Client: The target is the sulfurtransferase-like selenium metabolism protein YedF from Carboxydothermus islandicus, possibly a single domain of it. The structures and binding effects we discuss are computed from models, and none has been measured.
Target sequence: MFSLAEIYENVIIYIKEYYKRVMDVDIHDLASKLAPFFESKSEIAGTVLFIQGESLGRGDEELGKILMKNFLTTLAGNDELPEALLFVNSGVKLVVEGSSVLGPLKILEEKGVYLGACGTCLDYFKLKDKVVAGEITNMGNIVSYLTKSLKVISL
Starting binder, the first reference: DLSKYGLSEEVKREFRRIKRKLYRLSRGKLSEEEGRAVVEEAEAVILMVLAEIKERMGREALHEGFREVIRELFESQ

In silico complex, binder last:
């Protein structure tokens, strides 16, 4: 079983040698060498979570907020992570200053999960200047994720 | 922090994908063969990032760019 330290050592050494080789190559030559690695990855693939509100589920709003925090905390510890979390409507409040879920969201972002919050929604709530996790995005990008992903889970 | 390099949306997406794969590898959830494949993919993504850094910021940015890419992939996990 590989440790993170062993992975770091092996990858760093190998890439440093390749980096020396790349210093003199232009981007067109490099693109042709790399095309086989990215040929099957030209589309957005994986699972996208579409988060439409602050509260997980329908019914009691306070319980729903507790469940959302539990869900995101648990998700941040999972071995397999979704490609993206997209926040619309009142869900954009989850990524702003004061949110109780900023901890798990920042962990997800650090691990490579895209966090995109609807700019129109943030404007409506006057929260654009308070975003502290992820990035502000637009409906075009959100639609792209929702229509091109392998799986969308709406929450 | 790679935001200063102005990477394309496609390259940023691939960089996030490899971060997730490296996280899975670090958890011991991959076979040795699967782990070797992730390492090869990481190499390809790193070179793609460096190529865009070179294109946008010039060759003199590559040394610092490489250090920041490695930090993002391995030292923030």
């Amino acid at each position: 079983m590989f440790s993170l330290a062993e992975i770091y050592e092996n990858v760093i050494i190998y890439i440093k040698e390749y980096y020396k080789r790349v210093m003199d190559v232009d981007i067109h030559d490099l693109a042709s060498k790399l095309a086989p690695f990215f040929e099957s990855k030209s589309e957005i693939a994986g699972t996208v979570l579409f988060i439409q509100g602050e509260s997980l589920g329908r019914g009691d709003e306070e319980l729903g907020k507790i469940l959302m925090k539990n869900f995101l905390t648990t998700l941040a510890g999972n071995d397999e992570l979704p490609e993206a979390l997209l926040f619309v409507n009142s869900g954009v409040k989850l990524v702003v200053e004061g949110s109780s879920v900023l901890g798990p969201l920042k962990i997800l972002e650090e691990k490579g999960v895209y966090l995109g919050a609807c700019g129109t929604c943030l404007d409506y709530f006057k929260l654009k200047d308070k975003v502290v996790a992820g990035e502000i995005t637009n409906m075009g990008n959100i639609v792209s994720y929702l229509t091109k992903s392998l799986k969308v889970i709406s929450l | 922090d790679l935001s200063k390099y102005g990477l394309s949306e496609e390259v940023k997406r691939e960089f996030r994908r490899i971060k997730r794969k490296l996280y899975r590898l670090s958890r011991g959830k991959l076979s040795e063969e699967e782990g070797r494949a992730v390492v090869e993919e990481a190499e390809a993504v790193i070179l793609m990032v460096l190529a865009e850094i070179k294109e946008r910021m010039g060759r003199e940015a590559l040394h610092e760019g490489f250090r920041e890419v490695i930090r993002e992939l391995f030292e923030s996990q």
The first mutation is R17W, in the binder's helix 1. What does Arg17 do there, and what does Trp change?

Consultant: Arg17 only grazes the target's Lys41 and Glu43. R17W is expected to hurt badly, so the reference stays as it is. The model doesn't settle on a placement for this design, so there are no new contacts to read and the cause stays open.

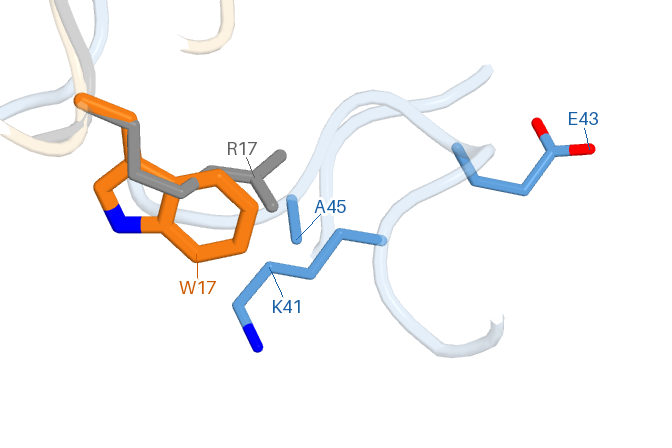
R17W laid onto the earlier pose, with the old side chain in gray, the new one in orange and target residues Lys41, Glu43 and Ala45 in blue. Throughout, dashed lines are the polar contacts of just the one model drawn; the description keeps to bonds found in a majority of the models.

Client: Next come two mutations together in helix 2, L47E and K54N. What do the original residues hold?

Consultant: Leu47 rests against the target's Tyr18 and Leu34, while the Lys54 side chain hydrogen-bonds to the backbone of Val25. The pair is expected to reduce affinity sharply, and the reference is unchanged. No reliable pose emerges. A charged Glu probably suits the greasy surface near Leu34 poorly, but with both changes made at once, neither can be blamed alone.

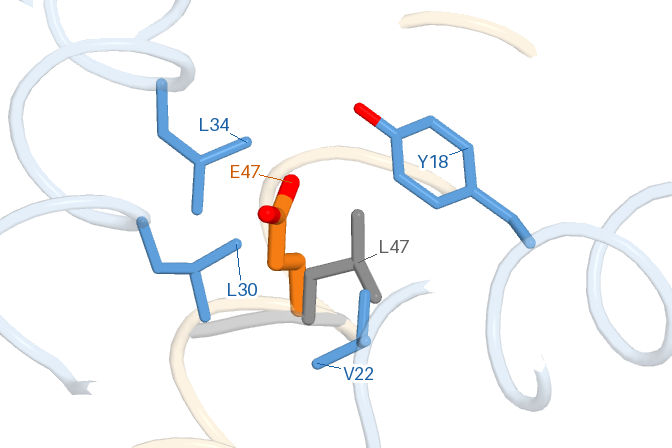
L47E laid onto the earlier pose, with target residues Tyr18, Val22, Leu30 and Leu34.

Client: Back in helix 1, R24Y swaps a charged side chain for an aromatic one. What is Arg24 touching?

Consultant: It lies against the target's Glu80 and forms a salt bridge with it. Replacing it with Tyr is expected to hurt severely, so Arg24 stays. The model offers no dependable contacts for Tyr24. The likely reason is charge: Tyr is neutral and can't pair with Glu80 as Arg does.

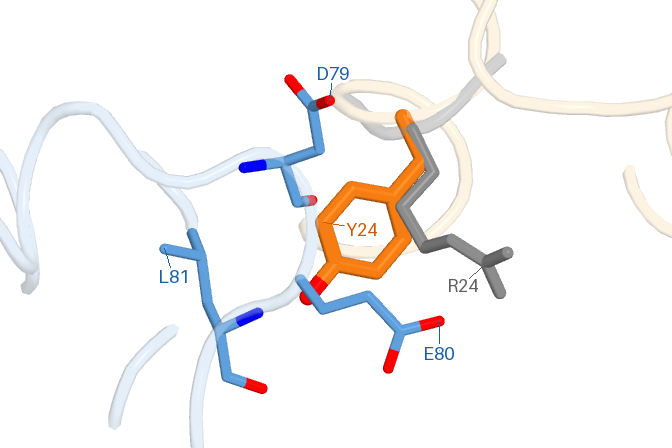
R24Y laid onto the earlier pose, with target residues Asp79, Glu80 and Leu81.

Client: G28F puts a large aromatic residue in the loop after helix 1. Does Gly28 contact anything?

Consultant: Hardly: it comes near the target's Met1 and little else. Even so, G28F is expected to reduce affinity by a wide margin, and the reference keeps its Gly. The binding pose becomes uncertain. The lost contact is too small to explain this; Phe's much greater size in a loop is a possible cause, no more.

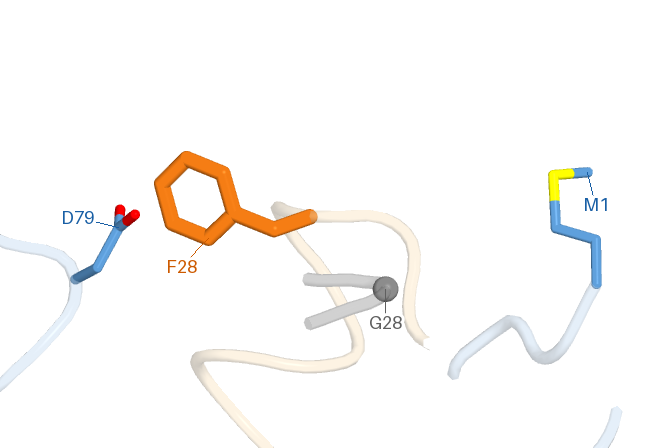
G28F, with target residues Met1 and Asp79.

Client: E75G also concerns a loop, this time near the binder's C-terminus. What does Glu75 contribute?

Consultant: Only a faint contact with the target's Tyr8. The mutation is expected to help, and the design with E75G becomes the reference. Gly75 makes no lasting contact of its own, and elsewhere Leu47 loses its contact with Leu34. Nothing in the contacts accounts for the gain.

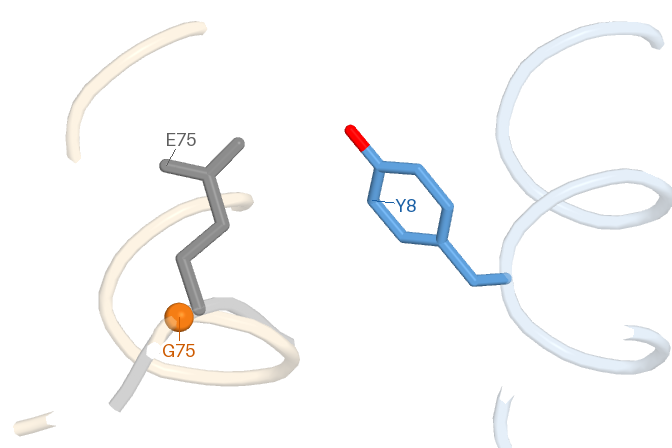
E75G, with target residue Tyr8.

Client: On that new reference, F66Y adds a hydroxyl to an aromatic residue in helix 3. Where does Phe66 sit?

Consultant: It packs against the target's Ile15 and Tyr19. F66Y is expected to leave affinity about where it was, so Phe66 is retained. Tyr66 keeps both neighbors, and its side chain adds hydrogen bonds to the backbone of Ile15 and Lys16. Leu47 regains Leu34, but Leu62 loses Val22 and Phe74 loses Ile7. Those gains and losses may roughly cancel.

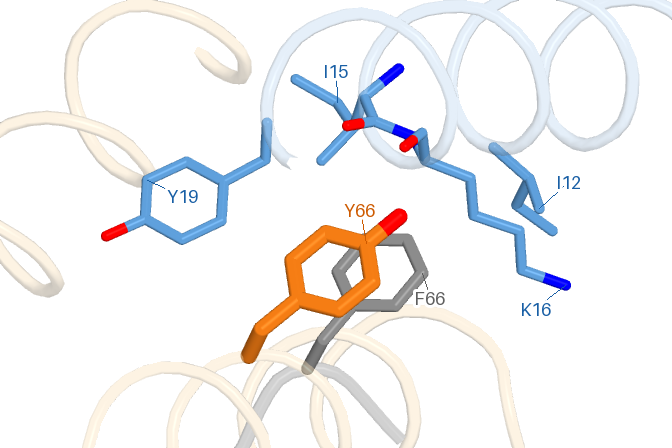
F66Y, with target residues Ile12, Ile15, Lys16 and Tyr19.

Client: Another pair: L22M in helix 1 and E43R in helix 2. What are the starting contacts?

Consultant: Leu22 lightly touches the target's Leu4 and Ile7, and Glu43 packs on Tyr14. Together the mutations are expected to make little difference, and the reference stands. Met22 keeps the same light touches. Arg43 still reaches Tyr14, adds contacts with Asn10 and Val11, and hydrogen-bonds through its side chain to the backbone of Asn10. Why these extra contacts bring no net gain is unclear, and the pair can't be separated.

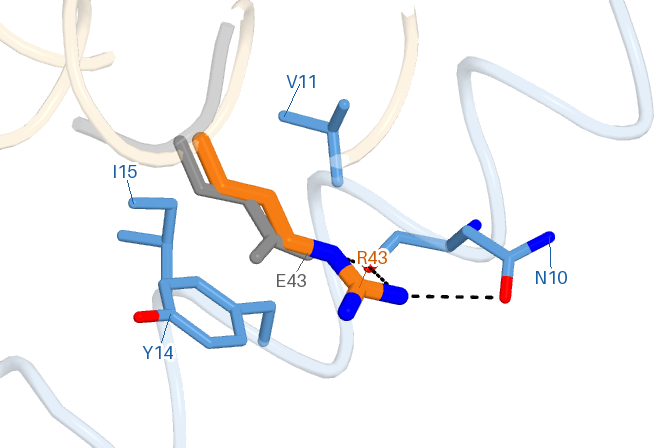
E43R, with target residues Asn10, Val11, Tyr14 and Ile15.

Client: The next design combines R13E in helix 1 with F66E in helix 3. What is at stake?

Consultant: Arg13 passes close to the target's Glu83, and Phe66 packs on Ile15 and Tyr19. The combination is expected to hurt greatly, and neither mutation is kept. The model no longer places the binder with confidence. Both changes look unfavorable on charge: one sets Glu near Glu83, the other replaces a nonpolar ring beside Ile15. Their shares can't be told apart.

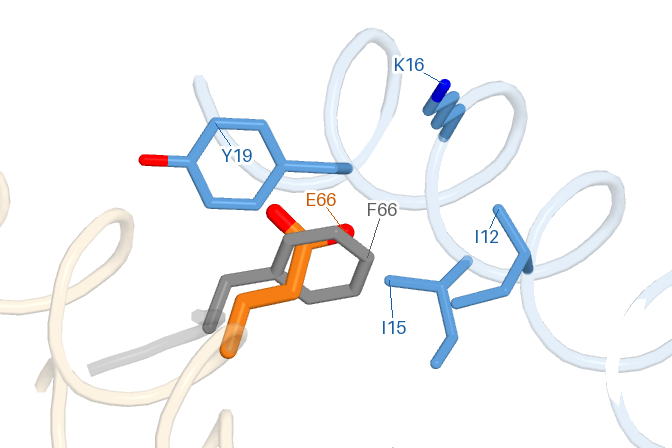
F66E, with target residues Ile12, Ile15, Lys16 and Tyr19.

Client: A51E places a charge in the middle of helix 2. What surrounds Ala51?

Consultant: Ala51 packs on the target's Ile27. A51E is expected to reduce affinity, so Ala51 stays. Glu51 still lies against Ile27, but the pose shifts: Val45 loses Phe38, Arg59 loses Met23 and Leu62 loses Val22. A larger, charged side chain probably fits poorly against this nonpolar neighbor.

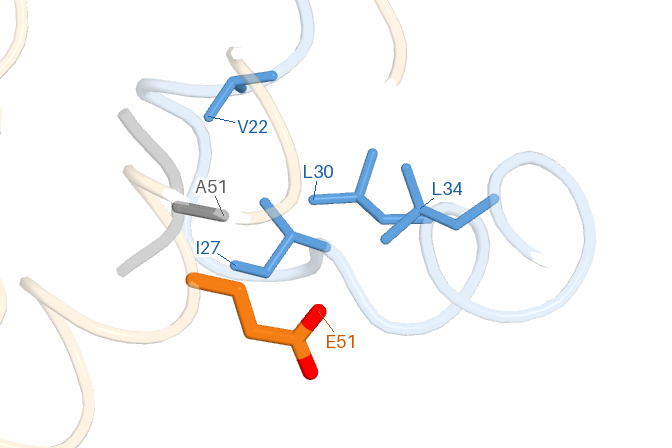
A51E, with target residues Val22, Ile27, Leu30 and Leu34.

Client: R27Y is near the end of helix 1. What does Arg27 offer the target?

Consultant: It offers a salt bridge to Asp79. Substituting Tyr is expected to hurt, though less than R24Y did, and the reference keeps Arg27. The predicted pose is too uncertain to assign contacts to Tyr27. As at position 24, losing a positive charge opposite an acidic residue is the likely problem.

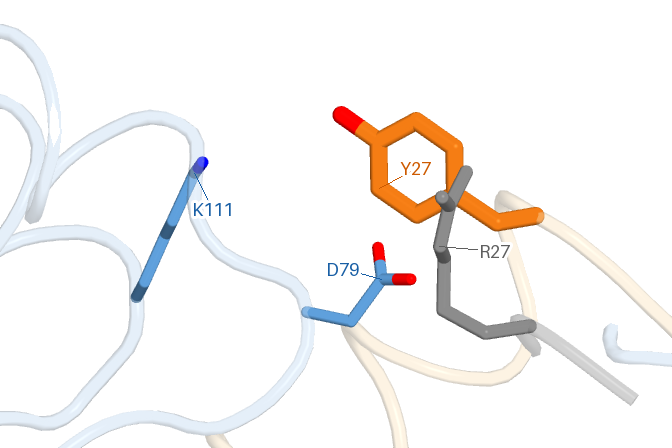
R27Y, with target residues Asp79 and Lys111.

Client: Position 43 comes up again, now with E43D. The charge is the same and the side chain is shorter. What happens?

Consultant: In the reference, Glu43 packs on the target's Tyr14. E43D is expected to enhance affinity, and it joins E75G in the new reference. Asp43 turns to other partners, packing on and hydrogen-bonding to Tyr18 and forming a salt bridge with Arg21. Leu22 now packs on Leu4 and Ile7, and Ile46 on Val11, while Ala51 loses Ile27. The new pairing of opposite charges with Arg21 probably contributes.

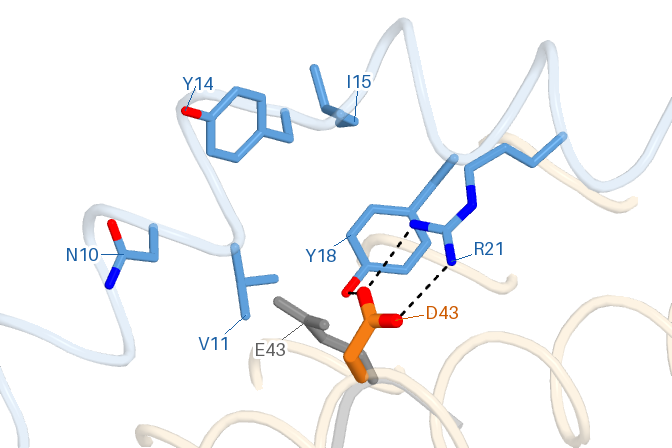
E43D, with target residues Asn10, Val11, Tyr14, Ile15, Tyr18 and Arg21.

Client: F66Q tests a polar but uncharged residue in helix 3. What does Phe66 touch in this reference?

Consultant: It packs on the target's Ile15 and Tyr18. F66Q is expected to cost a great deal of affinity, and Phe66 remains. No trustworthy contacts can be assigned to Gln66. Gln lacks an aromatic ring, which both Phe and Tyr have, and that may be what this site misses.

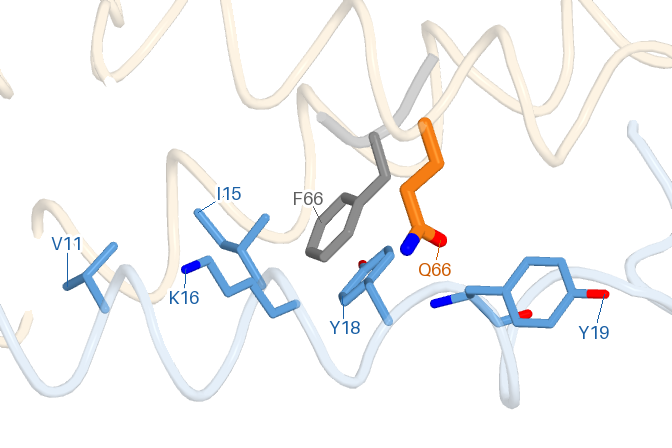
F66Q, with target residues Val11, Ile15, Lys16, Tyr18 and Tyr19.

Client: Now a pair from opposite ends of the binder: E14L in helix 1 and I70V in helix 3. What do they replace?

Consultant: Glu14 packs on the target's Phe38, and Ile70 on Tyr8 and Val11. Together the mutations are expected to help, so both enter the reference beside E75G and E43D. Leu14 still packs on Phe38, Val70 now touches Ile12, and Ile46 loses Val11. A nonpolar residue against Phe38 is a plausible source of the benefit, but the two effects aren't separated.

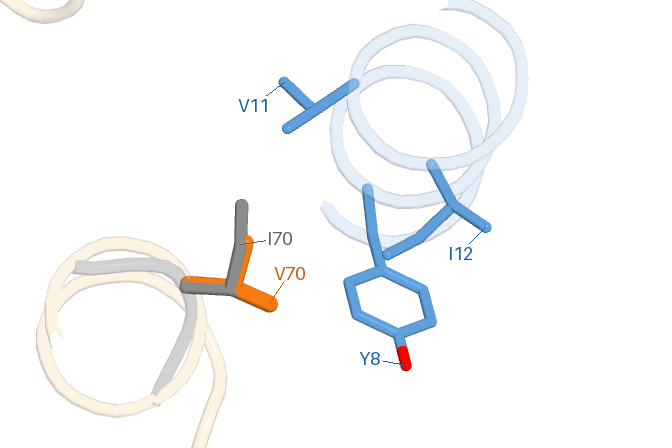
I70V, with target residues Tyr8, Val11 and Ile12.

Client: R17W returns, this time on a reference carrying those four mutations. Does the background matter?

Consultant: Arg17 now hydrogen-bonds through its side chain to the backbone of the target's Phe37. Here R17W is expected to enhance affinity strongly, the reverse of its first outcome, and it is carried forward. Trp17 packs on Phe38, Lys41, Glu43 and Ile44. Around it, Arg13 gains a salt bridge with Glu83, Lys21 gains one with Glu43, and Leu14 reaches Ile44; Glu32 loses Phe2. The broad aromatic surface likely helps once the pose is secure, but which earlier mutation made room for it is unknown.

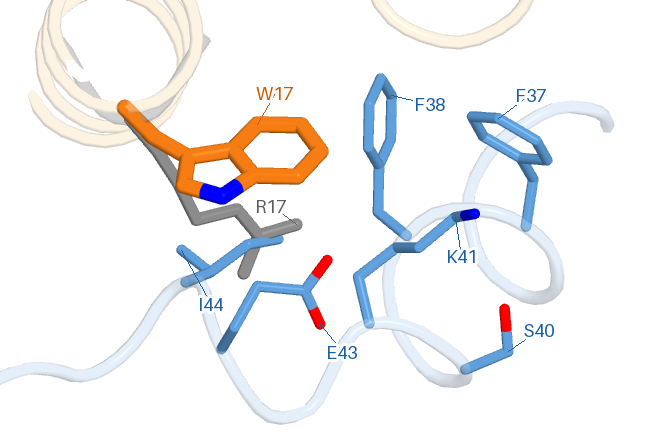
R17W, with target residues Phe37, Phe38, Ser40, Lys41, Glu43 and Ile44.

Client: A51K revisits helix 2 with a positive charge instead of a negative one. Is Ala51 in the same surroundings?

Consultant: Nearly: it lightly touches the target's Val22, Ile27 and Leu30. A51K is expected to hurt, and Ala51 stays. Lys51 packs on Ile27 and Leu47 gains Val22, but Trp17 loses Lys41, Val38 loses Ile7 and Glu40 loses Phe37. With Glu and Lys both unfavorable, the sign of the charge seems less important than having a long, charged side chain in a nonpolar spot.

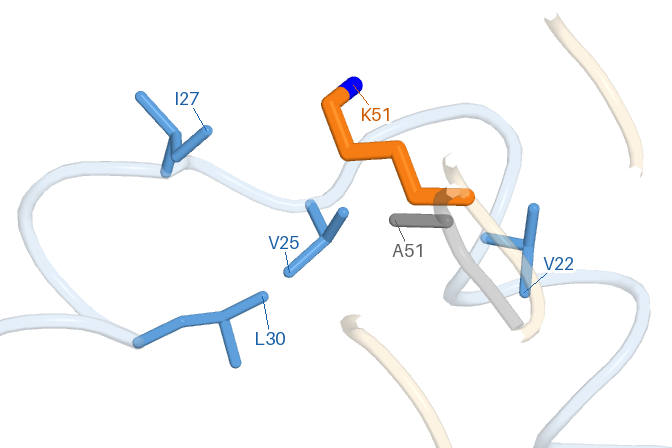
A51K, with target residues Val22, Val25, Ile27 and Leu30.

Client: V70F enlarges the side chain at position 70. What does Val70 hold in the reference?

Consultant: It packs on the target's Tyr8. V70F is expected to be nearly neutral, so Val70 stays. Phe70 keeps Tyr8 and adds Ile12, but Phe66 loses Val11 and Tyr19. The larger ring's added contact may be offset by what its neighbor gives up.

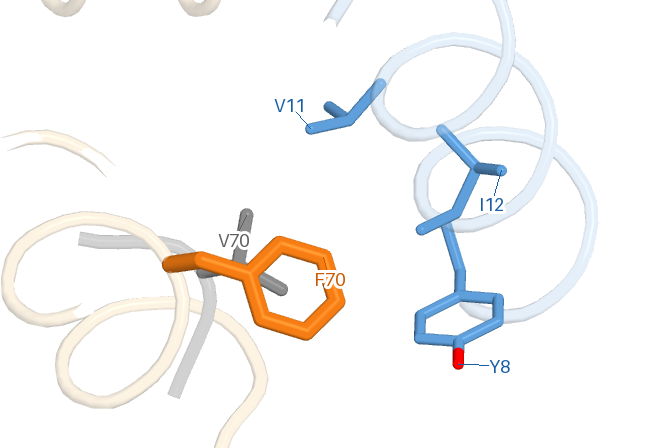
V70F, with target residues Tyr8, Val11 and Ile12.

Client: Which design stands as the overall best?

Consultant: The one carrying E14L, R17W, E43D, I70V and E75G. It is expected to bind much more strongly than the starting binder, and its modelled interface is confident.
Final binder sequence: DLSKYGLSEEVKRLFRWIKRKLYRLSRGKLSEEEGRAVVEEADAVILMVLAEIKERMGREALHEGFREVVRELFGSQ

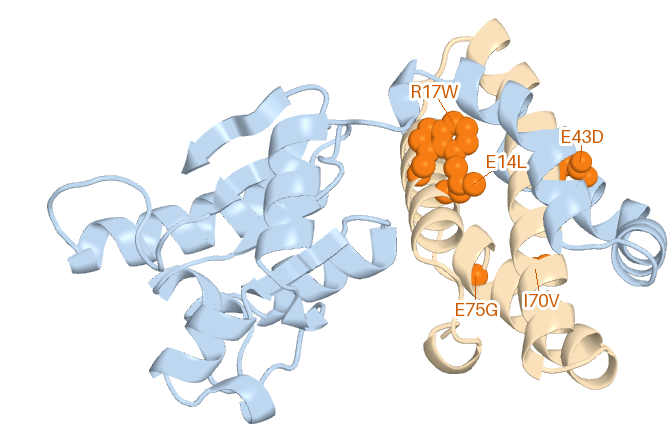
The whole final complex, with the target in pale blue, the binder in pale orange and the side chains that differ from the start as orange spheres.

Client: So what does this target want from a binder?

Consultant: The predictions favor three kinds of match. The first is positive charge facing the target's acidic loop: Arg24 pairs with Glu80, and Arg27 and Lys29 with Asp79. Tyr is disfavored at 24 and 27; position 29 is untested.

The second is a nonpolar face on helices 2 and 3. Phe66 lies among Val11, Ile15, Tyr18 and Tyr19, where an aromatic residue is favored: Tyr is about as good, Gln is much worse, and Glu fails in a paired test. Ala51 is best left small and uncharged. Leu47 probably belongs to this face too, though its only test came paired with K54N. Position 70 tolerates Val or Phe.

The third is the patch around Phe38 and Ile44, where Trp17 and Leu14 pack. Trp17 is favored only in the later background, and Leu14's own share is unproven. Nearby, Asp43 suits Tyr18 and Arg21 better than Glu does.

The predictions also advise against Phe at Gly28, and they favor Gly at 75 for reasons the contacts don't reveal. The wider lesson is that a mutation's value depends on its background, so a rejected one may merit another look once the reference changes.